The target was the PTS EIIA type-1 domain of the glucose-specific PTS system EIIBCA component from Corynebacterium glutamicum.

Target sequence: DPIFAAGKLGPGIAIEPTGNTVVAPADATVILVQKSGHAVALRLESGVELLIHIGLDTVQLGGEGFKVHVERKQQVKAGDPLITFDPEFIRSKNLPLITPVVVSN

Starting nanobody, numbered sequentially along the chain: EVQLVESGGRLVRTGGSLRLSCAASGYTYSNYFMGWFRQAPGKEREVVAAIFGSSGGTWYADSVKGRFTISRDNAKNTVYLQMNSLKPEDTAVYYCARLDWDPNPDDELLEKWYWGQGTQVTVSS

Backbone model:
């Protein structure tokens, strides 16, 4: 998603996803993968740390509806897939898909 | 635990203004997402505006952009939603919600969600 470009994120944003896969917005190291698959954190080459949290209150899904493509300490390039999610399933549980992307340091 | 108390909802005329408040009490993290959501009769709950604790960055839904402003007063642990140029379509119960998380994710991100009870906003034509 071109709106994930590092120069456009600023200090934080919430995004309504238009697709089903969160990709790395820039070259980065994965520093956290949430066990339930709904959140990932990256450290960019600049030292900026980003938290990408798919949807609101989606921790309650316990991993259902999410497929994680990366692991902690993995190096990724801009555009590499991080997490694929099932938007129709998540919406069927009455959970919003708006996705916070937050500078965490 | 964190408690969220919304206030300020009332009946206003089309074109009017209204300010909602959401006071947080209890333990507060500096890493948080806090937002205003609304649910109109017969519709799904939608996010209206959000603010991020670490940066102060803001986000707005297209339907309210230019009319609504989210702000915060960290000394009072309070987030505000200033609503201008109100339309009948803005009629809804407005909820404050907050996500806190652990800034040191060595093992697993610990996260907690909190929701207020809602405050009714009615915009008359």
């Amino acid at each position: 998603d071109p709106i994930f470009a590092a120069g456009k994120l600023g200090p934080g944003i919430a995004i309504e996803p238009t697709g089903n896969t969160v990709v790395a917005p820039a070259d980065a190291t994965v520093i956290l993968v949430q066990k339930s698959g709904h959140a990932v954190a990256l450290r960019l080459e600049s030292g900026v740390e980003l938290l990408i949290h798919i949807g609101l209150d989606t921790v309650q899904l316990g991993g259902e509806g999410f497929k994680v493509h990366v692991e902690r300490k993995q190096q990724v390039k801009a555009g590499d897939p991080l997490i694929t999610f099932d938007p129709e399933f998540i919406r069927s549980k009455n959970l919003p898909l708006i996705t916070p992307v937050v500078v965490s340091n | 635990e964190v408690q969220l108390v919304e206030s300020g909802g009332r009946l206003v005329r089309t074109g009017g203004s209204l300010r909602l408040s959401c006071a947080a009490s209890g333990y507060t993290y500096s890493n948080y997402f806090m937002g205003w959501f609304r649910q109109a009769p017969g519709k799904e709950r939608e996010v209206v505006a959000a603010i991020f604790g670490s940066s102060g960055g803001t986000w707005y839904a297209d339907s309210v952009k230019g009319r609504f402003t989210i702000s915060r007063d960290n000394a009072k642990n309070t987030v505000y939603l200033q609503m201008n140029s109100l339309k009948p379509e803005d009629t809804a119960v407005y909820y404050c919600a907050r996500l806190d998380w652990d800034p040191n994710p060595d093992d697993e991100l610990l996260e907690k969600w909190y929701w207020g009870q809602g405050t009714q906003v009615t915009v008359s034509s």

All structures and binding effects described here were computed by a prediction model, and none was measured in a laboratory.

## Mutant 1: position 111

Replacing E with Y at position 111, in the binder's CDR3, reduced predicted binding. Neither this mutant nor the starting design could be placed reliably on the target, so contacts could not explain the result.

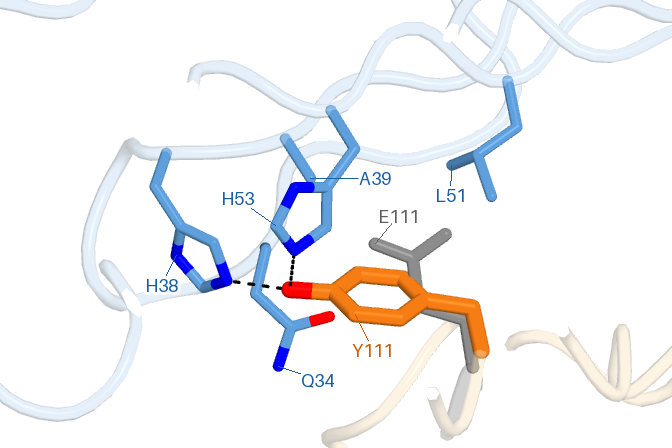
E (gray) to Y (orange) at position 111, with the old binder overlaid on the new pose and target Q34, H38, A39, L51 and H53 in blue. Here and below, any dashes link polar atoms that lie close in one sampled model; some don't hold up in repeat predictions, and the text doesn't count them.

## Mutant 2: position 111

With E to D at position 111, predicted binding was essentially unchanged. The shorter acid left the binding mode uncertain, and the starting sequence remained the best design so far.

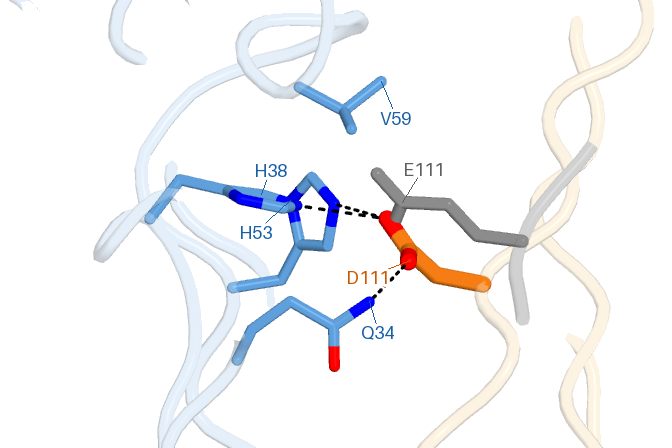
E to D at position 111, with target Q34, H38, H53 and V59.

## Mutant 3: position 113

W to V at position 113, in CDR3, raised predicted affinity sharply. The binder now took a well-defined pose, with V113 against D57 in a target loop. The bulky indole may have obstructed an approach that the small valine allowed, although the uncertain starting pose gave no direct evidence of a clash. V113 was carried forward.

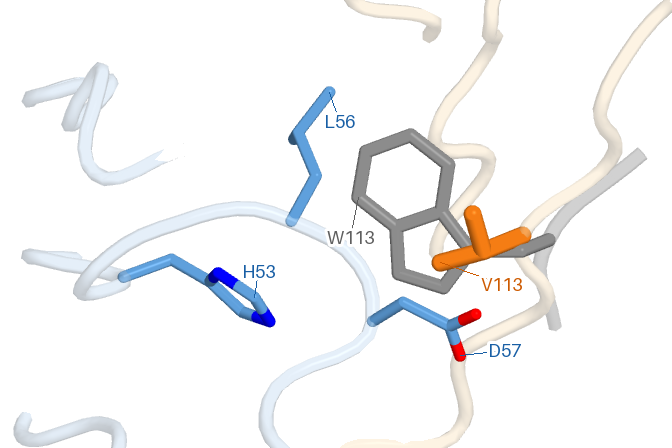
W to V at position 113, with target H53, L56 and D57.

## Mutant 4: position 59

W to L at position 59, in CDR2, came out behind the new best design so far in the prediction. The tryptophan had covered target A14, E16 and I98, whereas leucine no longer reached E16. New contacts from binder P105 to target L32 and binder E108 to target K35 did not compensate, suggesting that this patch suited a broad ring. W59 stayed.

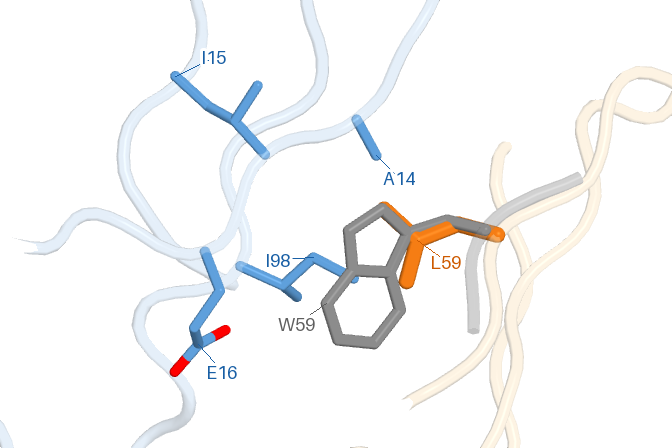
W to L at position 59, with target A14, I15, E16 and I98.

## Mutant 5: position 103

P to T at position 103, in CDR3, left predicted binding about the same. Proline had only grazed target S104, and threonine found no consistent partner. Contacts from binder R45 to target N94 and binder W59 to target E16 disappeared without evident cost. The replacement was not kept.

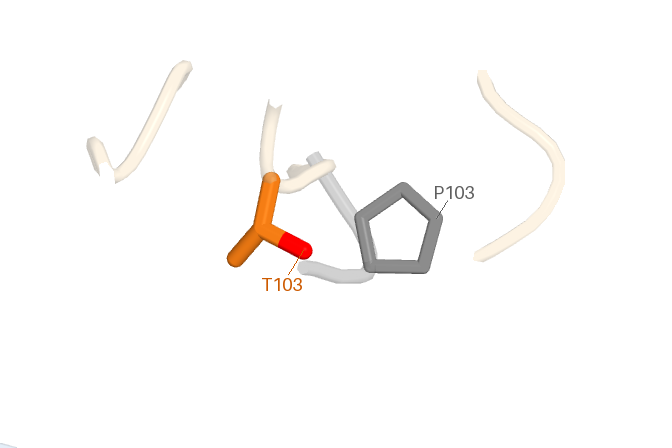
P to T at position 103, with the old binder overlaid on the new pose and no target residue near enough to draw.

## Mutant 6: position 108

E to W at position 108, in CDR3, was predicted to diminish binding. Glutamate had merely brushed target L32 and Q34, while tryptophan lay across those residues and A39, V40, A41 and L51. However, neighbouring binder L109 lost its backbone hydrogen bond to target Q34 and its contact with L51. The ring probably displaced a more useful neighbour, outweighing even a new salt bridge from binder D106 to target R72. E108 was retained.

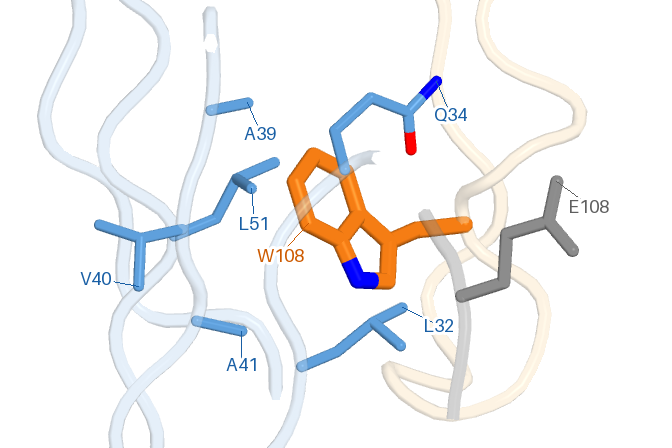
E to W at position 108, with the old binder overlaid on the new pose and target L32, Q34, A39, V40, A41 and L51.

## Mutant 7: position 111

After E to F at position 111, predicted affinity fell. In the best design so far, glutamate hydrogen-bonded to target H38 and H53. Phenylalanine rested against target L51 and H53 but could not supply those bonds. Together with the tyrosine result, this suggested that the histidines preferred a carboxylate to an aromatic ring. E111 stayed.

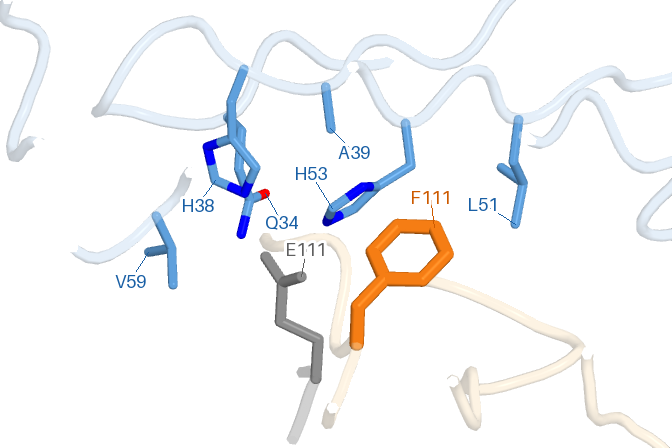
E to F at position 111, with target Q34, H38, L51 and H53.

## Mutant 8: position 101

W to L at position 101, in CDR3, greatly reduced predicted binding and was dropped. Tryptophan had leaned on V102 in a target strand, whereas leucine met target L51 instead, and binder F33 lost touch with target A14. Leucine, though hydrophobic, was probably too small to cover this surface as the indole had.

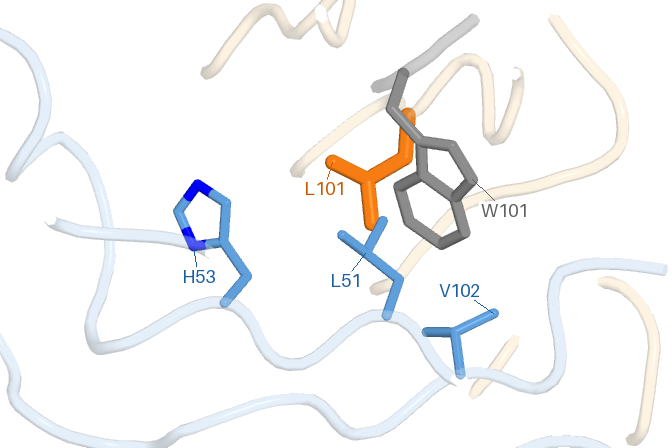
W to L at position 101, with target L51, H53 and V102.

## Mutant 9: position 107

D to Y at position 107, in CDR3, came out roughly level in the prediction. Each side chain only skimmed target L32 and R72, which may explain why trading a charge for a ring mattered so little. A new backbone hydrogen bond between binder R45 and target N94 brought no clear benefit, and D107 remained.

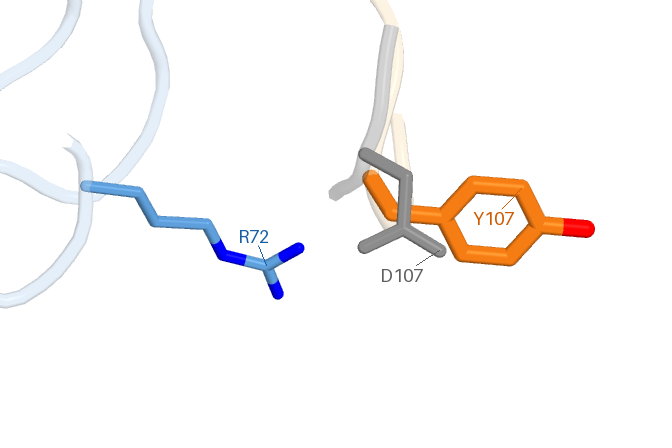
D to Y at position 107, with target R72.

## Mutant 10: position 52

F to D at position 52, in CDR2, was predicted to boost binding. Phenylalanine had touched target G12, I13, A14, P100 and V102, while aspartate kept only I13 and V102. Meanwhile, binder F33 and W59 gained contact with target I13, although F33 lost target I98. No salt bridge appeared, so the benefit may have come from making room for the neighbouring rings. D52 joined V113 in the best design so far.

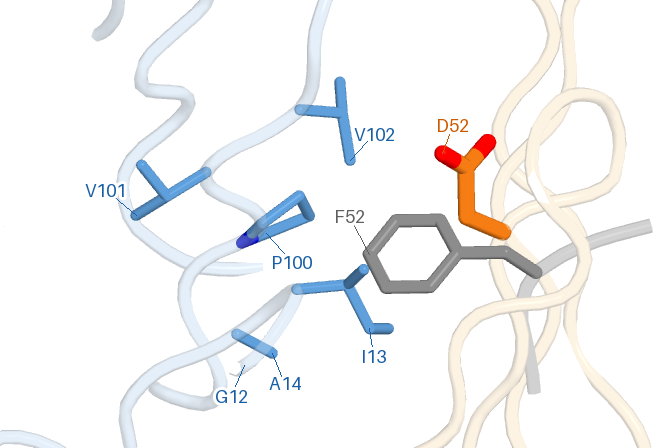
F to D at position 52, with target G12, I13, A14, P100 and V102.

## Mutant 11: position 103

With P to I at position 103, predicted binding improved. In place of proline's glancing contact with target S104, isoleucine settled against target L32, and binder W101 gained contact with S104. Since threonine had made no difference in an earlier design, the larger, nonpolar side chain plausibly supplied the reach and chemistry to engage L32. I103 was carried forward.

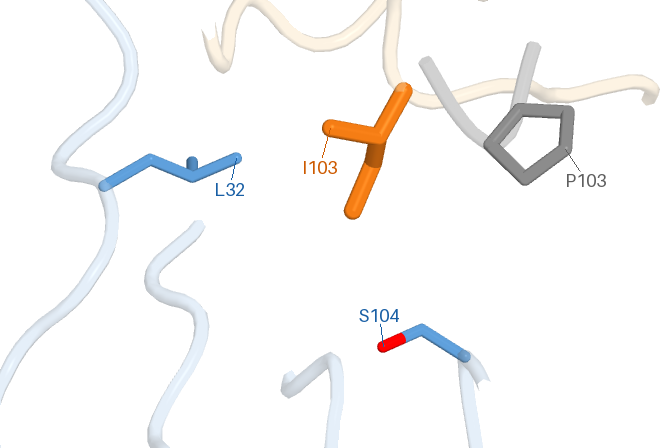
P to I at position 103, with target L32 and S104.

## Mutant 12: position 101

W to F at position 101 lowered predicted affinity. Both rings met target L51, V102 and S104, so their own contacts did not explain the difference. Despite some gains elsewhere, binder L109 lost its backbone hydrogen bond to target Q34, and binder L99 and E111 lost packing against target L56 and H38, respectively. The smaller ring may have shifted CDR3, and W101 stayed.

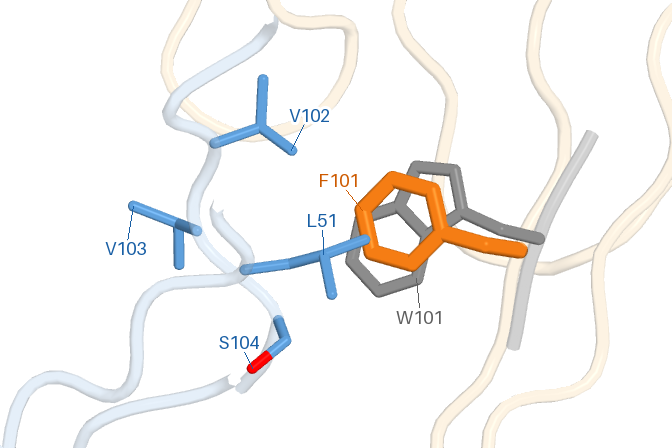
W to F at position 101, with target L51, V102, V103 and S104.

## Mutant 13: position 50

A to W at position 50, in CDR2, came out far behind in the prediction. Alanine had scarcely reached target I13. Tryptophan pressed against target L56 and I98, while binder F37, F33 and D52 lost contact with target I98, A14 and I13, respectively. The added bulk probably crowded an already well-fitted surface, and A50 was retained.

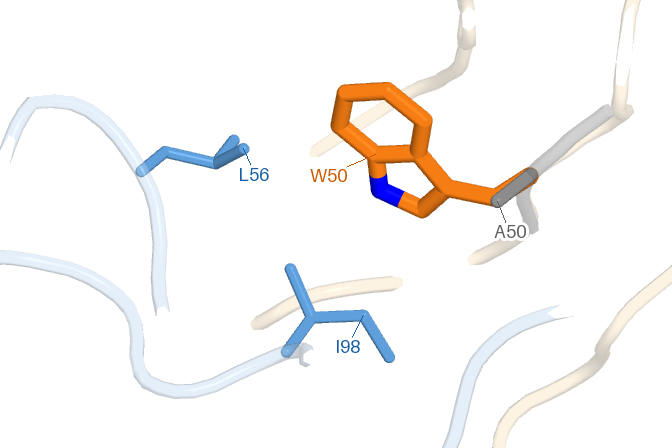
A to W at position 50, with target L56 and I98.

## Mutant 14: position 107

D to Y at position 107, now in a binder carrying D52 and I103, again left predicted binding about unchanged. This time aspartate had formed a salt bridge with target R72, which tyrosine exchanged for contact with target I31 and a hydrogen bond to target R43. These alternatives, with the accompanying shifts elsewhere, apparently balanced out. D107 stayed.

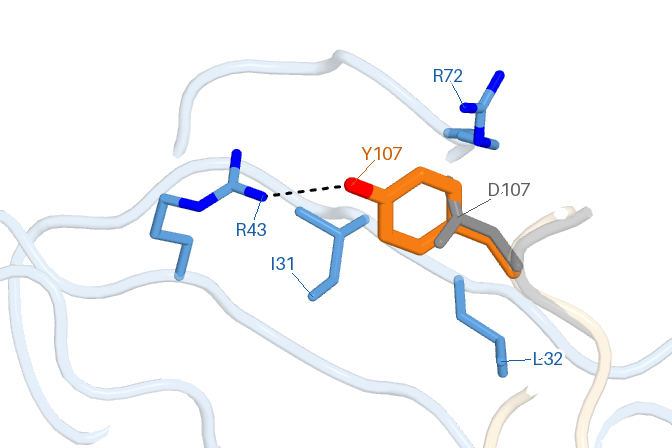
D to Y at position 107, with target I31, L32, R43 and R72.

## The resulting design

The best design overall combined W to V at position 113, F to D at position 52 and P to I at position 103. It came out far ahead of the start in the prediction, with a confidently modelled interface.

Final sequence: EVQLVESGGRLVRTGGSLRLSCAASGYTYSNYFMGWFRQAPGKEREVVAAIDGSSGGTWYADSVKGRFTISRDNAKNTVYLQMNSLKPEDTAVYYCARLDWDINPDDELLEKVYWGQGTQVTVSS

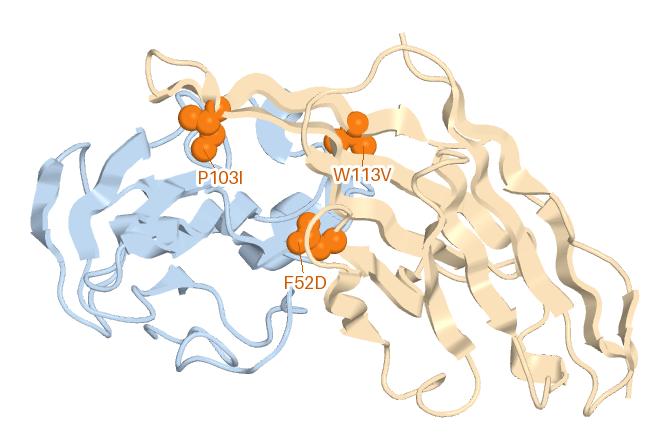
The whole final complex, with the target pale blue, the binder pale orange and side chains that differ from the start as orange spheres.

## What the predictions favored

Hydrophobic side chains carried much of the modelled interface. The predictions favored tryptophan at binder position 101, over target L51, V102 and S104, and at position 59, over target I13, A14 and I98. Isoleucine at position 103 suited target L32. Binder F33, F37, V47, L99 and W115 added further packing but were never varied.

At the polar patch, the predictions favored an acid at binder position 111, where glutamate hydrogen-bonded to target Q34, H38 and H53 in the final design. The backbone hydrogen bond from binder L109 to target Q34 also seemed worth preserving, since the mutants that lost it fell behind. Position 107 accepted either aspartate or tyrosine.

Elsewhere, the predictions favored compact binder residues: valine at 113, aspartate at 52 and alanine at 50. The choices to avoid were large rings at those positions, tryptophan at 108, aromatics at 111, and smaller substitutes for W59 or W101, even when they brought new contacts.